Biochemist: The starting design is a nanobody against bS16, a protein of the bacterial small ribosomal subunit.

The target is: MVIIRLARGGAKKRPFYSIVVADKRSKRDGRYIEQLGFFNPIAAGGEVPLRIDMERANYWLSQGAQPSERVAQLFKSYSA

The nanobody, numbered sequentially along its chain, is: EVQLVESGGGLVQPGGSLTLSCAASGFTSGFYTIAWYRQAPGKKRELVAGILANGGPYYMDSVKGRFTISRDNAKNSVYLQMNSLRAEDTAVYYCATVVDDGGGDGDDSGGRMLWGQGTLVTVSS

This is the structural model for those sequences.
Amino acid sequence: MVIIRLARGGAKKRPFYSIVVADKRSKRDGRYIEQLGFFNPIAAGGEVPLRIDMERANYWLSQGAQPSERVAQLFKSYSA
Amino acid sequence: EVQLVESGGGLVQPGGSLTLSCAASGFTSGFYTIAWYRQAPGKKRELVAGILANGGPYYMDSVKGRFTISRDNAKNSVYLQMNSLRAEDTAVYYCATVVDDGGGDGDDSGGRMLWGQGTLVTVSS
């Protein structure tokens, strides 16, 4: 089962999320299938808070990938 | 094993230029994002710039117009071209990516940063 979710990264006290495609069955190998972009929830003026490769995102959605609730919201806001 | 190795740091004069490299290994594909962070003495590590798998770059305001990030997928490398360097750019520079930590099973809380070892850039006359 392929999912699309946020993966938490960034520096201490400055979280930064990668938007990742992962296989739920293939755990604990340190790798994601694909990284589609990022979300920086604390972006300040002049910073890009969200960047997504929507072509690749749409491909995975067409293959039945299940986005998390937060990722689904990000997809809607980014496409608008 | 996914690994990141930075190189290209050194001593450079104010106004000078320097190119940093981040060699990535252990990925099964070229579909990863890379960010550059830096940490000056006594300061917190801060985001500088990053690049998506498709080559889409992003920059913090402090470096926009002076730094350029790029990638060469054939070499599994990401580059940070630093121009018009200033004393305040002095820092250890790290490339980083997000890897699966095995704890965030399908939830948005999983993941951790994988850091390279760092490369020192000193801007001084």

How does it sit?

Structural biologist: All structures and binding effects here are computed, not measured. CDR1 lies along target R31, E34 and Q35, while CDR2 covers target F38, R51 and D53. The long CDR3 reaches the target strand from R5 to R8, and framework residues meet target G10, F16, G46 and E47.

Biochemist: What happens with D108Y and R112W in CDR3?

Structural biologist: D108 hydrogen-bonds to target S68 and the L6 backbone and rests against R70, while R112 pairs backbones with target R8. The mutant scores below the starting design, our baseline. It has no reliable placement, perhaps because an aromatic ring cannot replace aspartate's compact polar contacts.

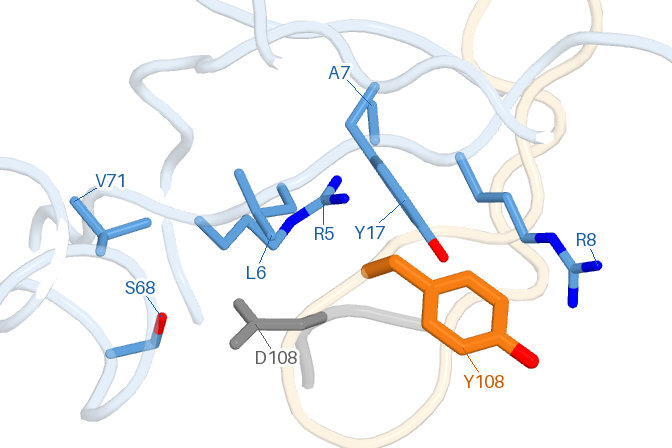
D108Y near target L6, R8 and S68, with the old side chain gray, the new one orange and target residues blue. Throughout, dashed lines are the polar contacts of just the one model drawn; the text goes by what most predictions agree on, which may be fewer bonds.

Biochemist: And G102K with D107L, in the same loop?

Structural biologist: G102 only grazes target R28, and D107 target R5 and L6. The pair is predicted to impair binding and leaves the pose uncertain. Making the loop more positive probably suits these arginines poorly.

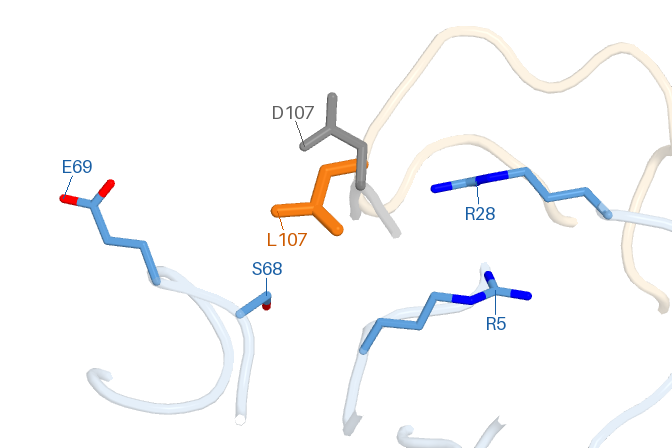
D107L with target R5, R28, S68 and E69.

Biochemist: What about G26Q in CDR1 and D105Y in CDR3?

Structural biologist: The G26 backbone hydrogen-bonds to target R31, and D105 forms a salt bridge with target K27. This mutant is predicted to bind more weakly. Its contacts are unresolved, but losing either the charge or glycine's flexibility could matter.

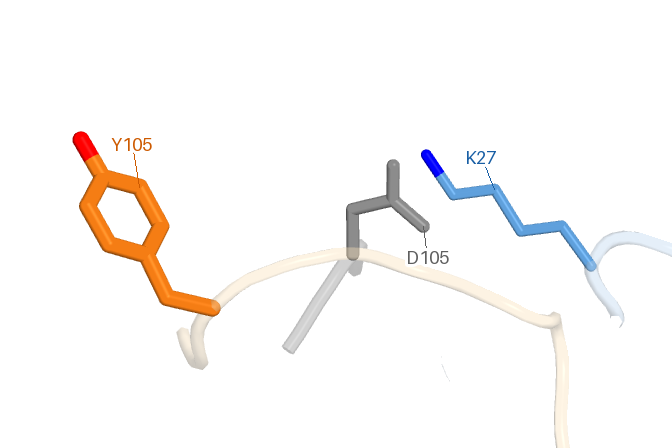
D105Y beside target K27, with the mutant laid onto the baseline pose.

Biochemist: How do Y32S and T33N fare in CDR1?

Structural biologist: Binder Y32 brushes target Q35, while T33 packs against that glutamine and hydrogen-bonds to it. Together the mutations are predicted to be harmful, and no dependable pose emerges. Asparagine is polar too, but may lack threonine's fit.

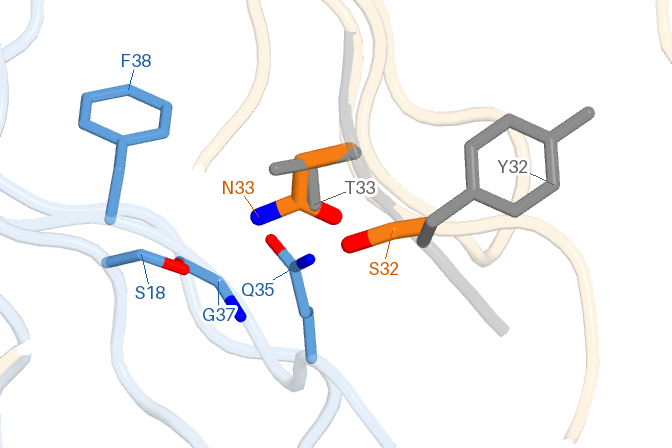
T33N and Y32S laid onto the baseline pose, near target S18, Q35 and F38.

Biochemist: What of D107E with G110V in CDR3?

Structural biologist: D107 lies at the fringe of target R5 and L6, and G110 makes a backbone hydrogen bond with target R8. The mutant scores below the baseline and cannot be placed with confidence. Valine may hinder the close approach of the backbones.

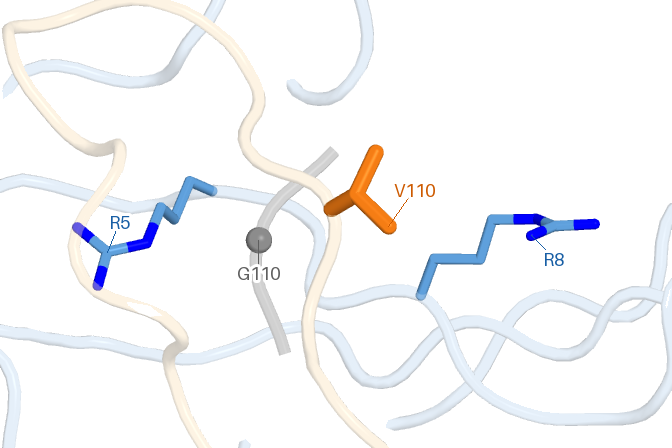
G110V with target R5 and R8.

Biochemist: And if G110V comes with N54G in CDR2?

Structural biologist: N54 hydrogen-bonds to target D53, and G110 pairs with target R8. Binding is again predicted to be weaker, with no clear pose. Suspicion falls on the shared valine, though it never appears alone.

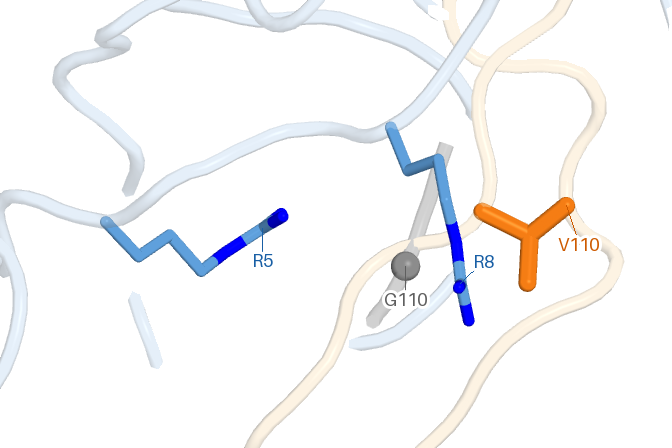
G110V in this mutant, beside target R5 and R8.

Biochemist: What do Y58D in CDR2 and D108G in CDR3 do?

Structural biologist: Y58 lies against target F38 and V48, and D108 engages target L6, S68 and R70. The combination is predicted to impair binding. The geometry is uncertain, but a charge probably suits that hydrophobic patch badly, and glycine cannot supply side-chain hydrogen bonds.

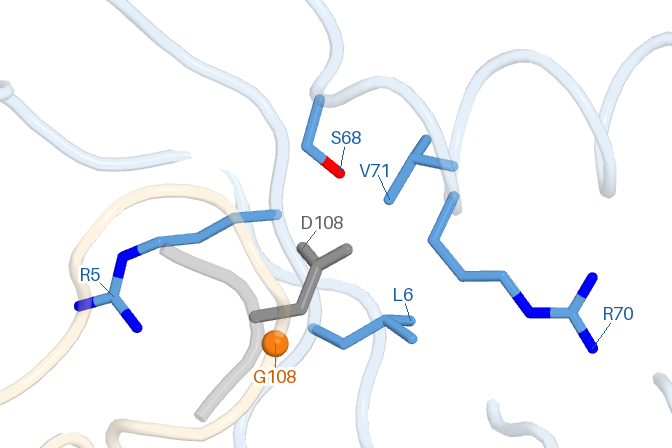
D108G among target L6, S68 and R70.

Biochemist: How about Y32V in CDR1 with D100N in CDR3?

Structural biologist: Binder Y32 hardly meets target Q35, whereas D100 forms a salt bridge with target R5 and contacts target G30 and Y32. This mutant scores below the baseline, without a trustworthy pose. Neutralizing the aspartate is one plausible cost.

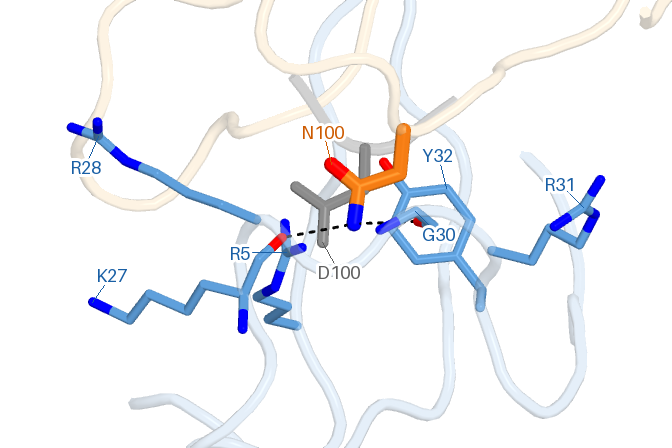
D100N near target R5, G30 and Y32.

Biochemist: And Y32P together with D107E?

Structural biologist: Both original residues are peripheral, binder Y32 by target Q35 and D107 by target R5 and L6. The pair is predicted to be harmful, and its placement is unresolved. Those light contacts don't explain it, though proline might distort CDR1.

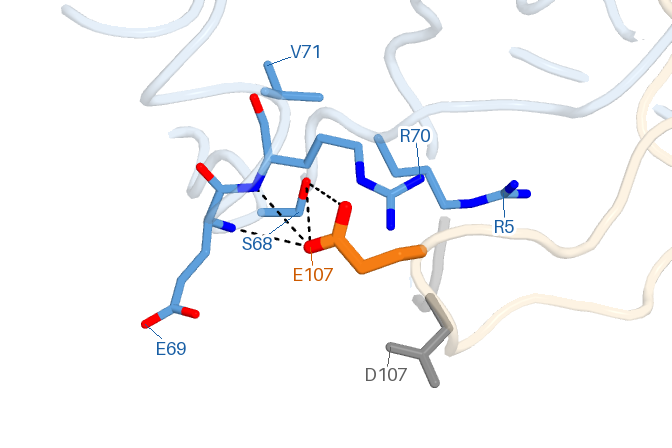
D107E with target R5, S68 and R70.

Biochemist: What happens with F31N in CDR1 and Y58M in CDR2?

Structural biologist: F31 rests on target E34 and pairs backbones with Q35, while Y58 covers target F38 and V48. This mutant is predicted to bind far more tightly and becomes the baseline. N31 keeps those contacts and adds a hydrogen bond to target E34, and M58 settles against target F16 and F38. Elsewhere, binder V2, L52 and D61 gain contacts with target R31, I52 and E47 respectively, while D100 loses its backbone bond to target Y32. An amide plausibly suits the glutamate, and flexible methionine the aromatic patch, but neither can take the credit alone.

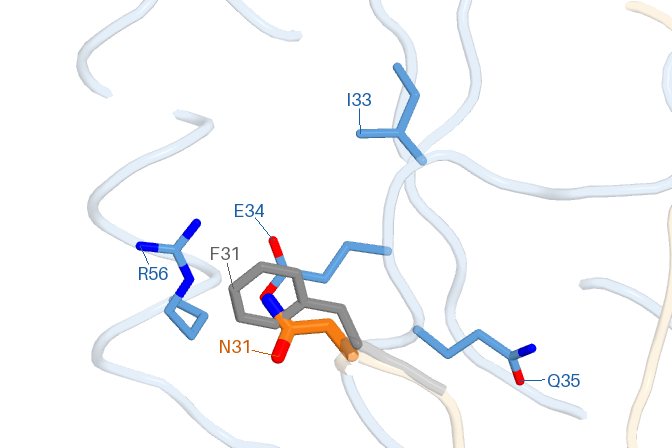
F31N beside target E34, Q35 and R56.

Biochemist: With those carried forward, what about V98T and G104E in CDR3?

Structural biologist: V98 packs against target A7 and S18, its backbone bonding to Q35, and G104 skims target R5. The mutant scores below the new baseline. T98 keeps the backbone bond, hydrogen-bonds to target S18 and leans on target Y32 instead of A7. E104 stays marginal, and binder M113 loses target G10. The added hydrogen bond may not repay the lost nonpolar packing.

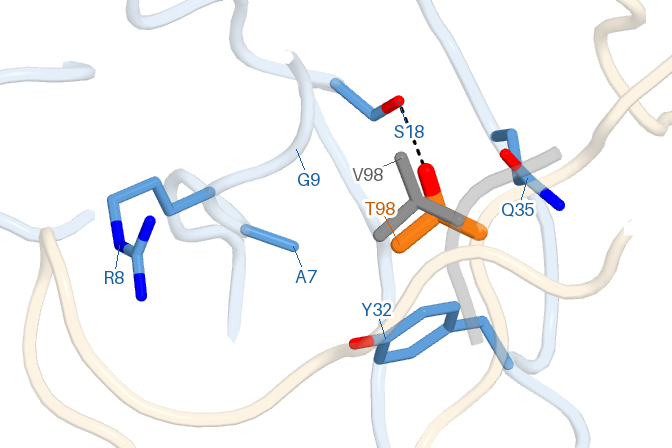
V98T among target A7, S18, Y32 and Q35.

Biochemist: And G50K in CDR2 with T97I in CDR3?

Structural biologist: G50 just reaches target F38, and T97 hydrogen-bonds to target Q35. This mutant is predicted to bind far more weakly, and no convincing pose remains. Lysine may not fit where glycine sits, and isoleucine has no hydroxyl to offer the glutamine.

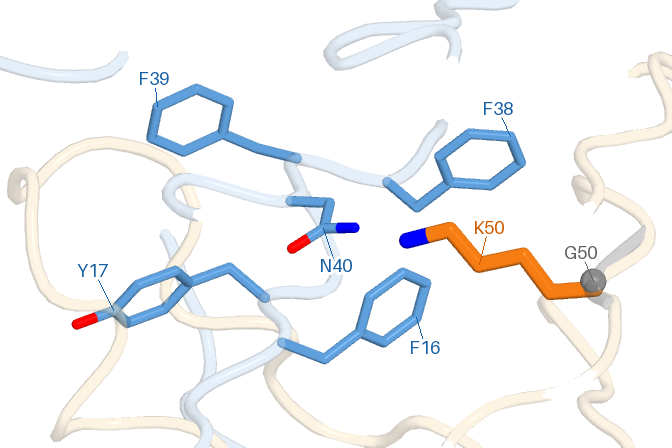
G50K near target F16 and F38, with the mutant laid onto the baseline pose.

Biochemist: How does G56Y in CDR2 do with D107E?

Structural biologist: G56 lightly touches target F38 and R51, and in this baseline the D107 backbone bonds to target R5. The pair is predicted to impair binding. Y56 packs against target R51, but E107 loses the bond and only grazes target L6, S68 and E69. That loss may outweigh the new packing.

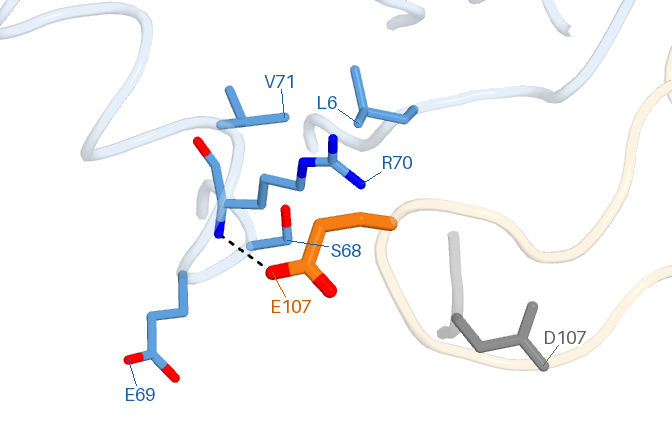
D107E near target L6, S68 and E69, with the baseline binder laid onto the mutant pose.

Biochemist: What about F27N in CDR1 and G106K in CDR3?

Structural biologist: F27 brushes target R31, and G106 target I3, R5 and K24. The mutations are predicted to be harmless, scoring about level with the baseline, which stays. N27 lies against target R31, binder G26 loses its bond to that arginine, and K106 finds no lasting partner. These small changes may cancel out.

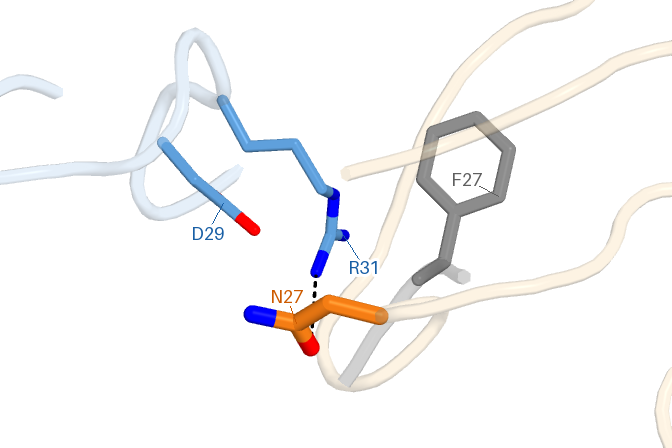
F27N with target D29 and R31.

Biochemist: And N31H in CDR1 with R112K in CDR3?

Structural biologist: N31 hydrogen-bonds to target E34 and the Q35 backbone, while R112 now scarcely reaches target R8. The pair is predicted to improve binding, and both join the baseline. H31 gives up the bond to target E34 but packs against E34 and R56, still pairing with Q35. K112 pairs backbones with target R8. Binder T28, S29 and T33 gain hydrogen bonds to target Y32, I33 and Q35 respectively, although D61 loses its packing against target G46. Better seating of either loop could explain the gain.

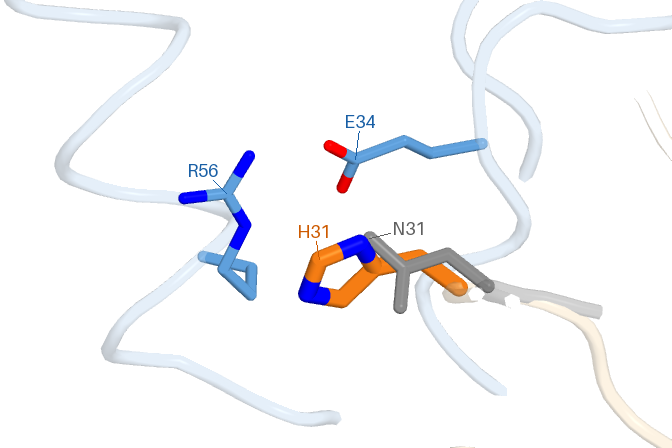
N31H beside target E34 and R56.

Biochemist: From there, what do H31S and the CDR3 mutation S109G do?

Structural biologist: H31 lies against target E34 and R56, and S109 skims target L6 and R8. The mutant scores below the baseline. G109 gains a backbone bond with target L6, but S31 no longer reaches target R56, and binder T28 and T33 lose their recently added bonds. Serine may be too small to seat CDR1 as histidine does.

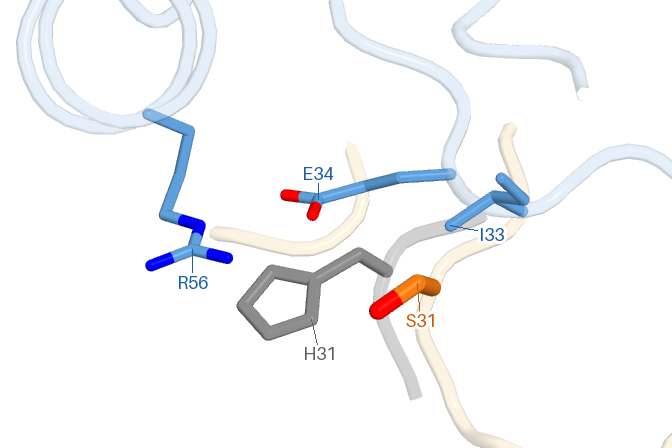
H31S with target I33, E34 and R56.

Biochemist: How about T33Q in CDR1 with P57Y in CDR2?

Structural biologist: T33 hydrogen-bonds to target Q35 through both side chain and backbone and touches F38, while the P57 backbone bonds to target R51. The pair is predicted to be very harmful, leaving no reliable pose. Glutamine may be too long for the site, and replacing proline may loosen CDR2.

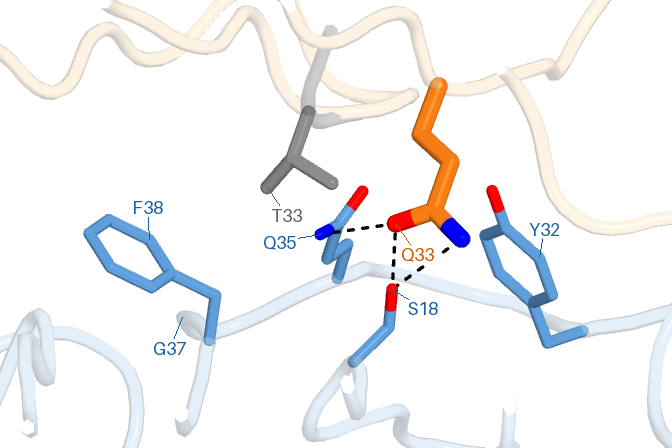
T33Q near target S18, Q35 and F38.

Biochemist: What of H31F with I34M, both in CDR1?

Structural biologist: H31 contacts target E34, Q35 and R56, while binder I34 has no consistent partner. This mutant is predicted to bind more weakly. F31 retains histidine's contacts, M34 grazes target F38 and D61 regains target G46, yet binder T28 and T33 again lose their added bonds. Ring packing alone may be insufficient, or methionine may shift the loop.

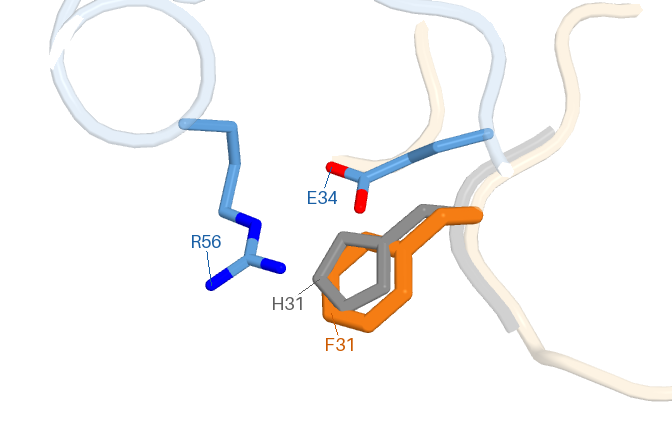
H31F beside target E34 and R56.

Biochemist: And D100S with D108R in CDR3?

Structural biologist: D100 packs against target G30 and Y32 with backbone bonds to both, and D108 engages target L6, S68 and R70. The mutant scores below the baseline. S100 loses the bond to target Y32, R108 merely brushes target R5 and L6, and binder T33 loses its backbone bond to target Q35. A long positive side chain probably fits poorly beside target R70.

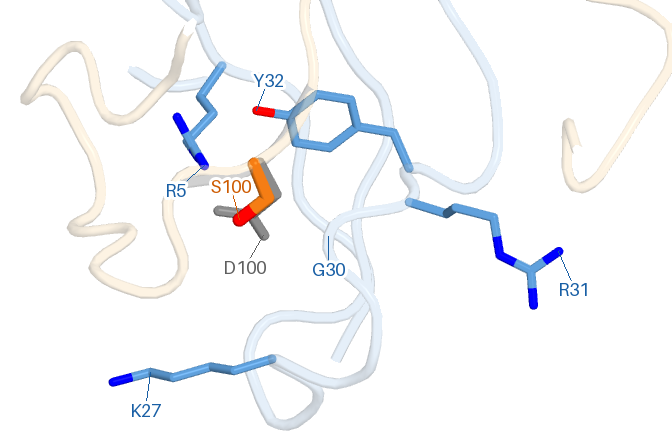
D100S among target R5, G30 and Y32.

Biochemist: Which design ranks highest overall?

Structural biologist: The one with H31, M58 and K112 in place of the starting F31, Y58 and R112. It has a confidently modelled interface and is predicted to bind far more tightly than the start.

Its sequence is: EVQLVESGGGLVQPGGSLTLSCAASGFTSGHYTIAWYRQAPGKKRELVAGILANGGPMYMDSVKGRFTISRDNAKNSVYLQMNSLRAEDTAVYYCATVVDDGGGDGDDSGGKMLWGQGTLVTVSS

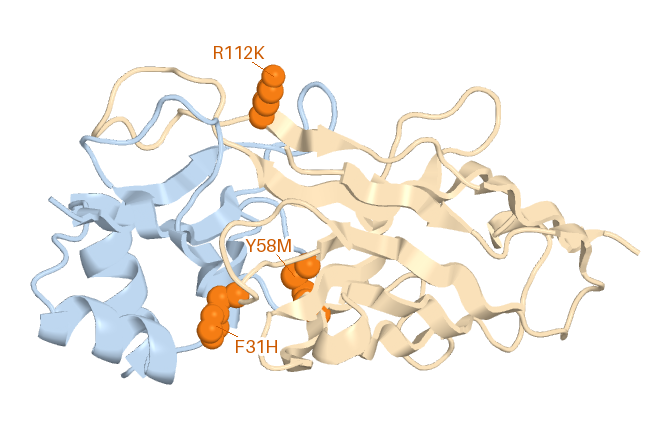
The whole final complex, with the target pale blue, the binder pale orange and the side chains from F31H, Y58M and R112K as orange spheres.

Biochemist: So what does this target want from a binder?

Structural biologist: The predictions favor hydrogen bonds along two stretches of the target, many involving backbone. Binder T28, S29, H31, T33 and T97 through D100 follow target G30 to Q35, while D108, G110 and K112 follow target R5 to R8. Alongside, binder L47, L52 and M58 cover the hydrophobic patch around target F16 and F38.

For the binder's side chains, they favor histidine at 31 against target E34 and R56, compact threonines at 33 and 97 for target Q35, and a flexible nonpolar residue at 58. In CDR3 they also favor valine at 98, aspartates at 100, 107 and 108, and lysine at 112.

They disfavor bulk at binder glycines 50 and 110, longer side chains at 33, a charge at 58, and stripping aspartates from CDR3 where it faces the target's basic residues. Because the mutations all come in pairs, each single-position preference remains an inference.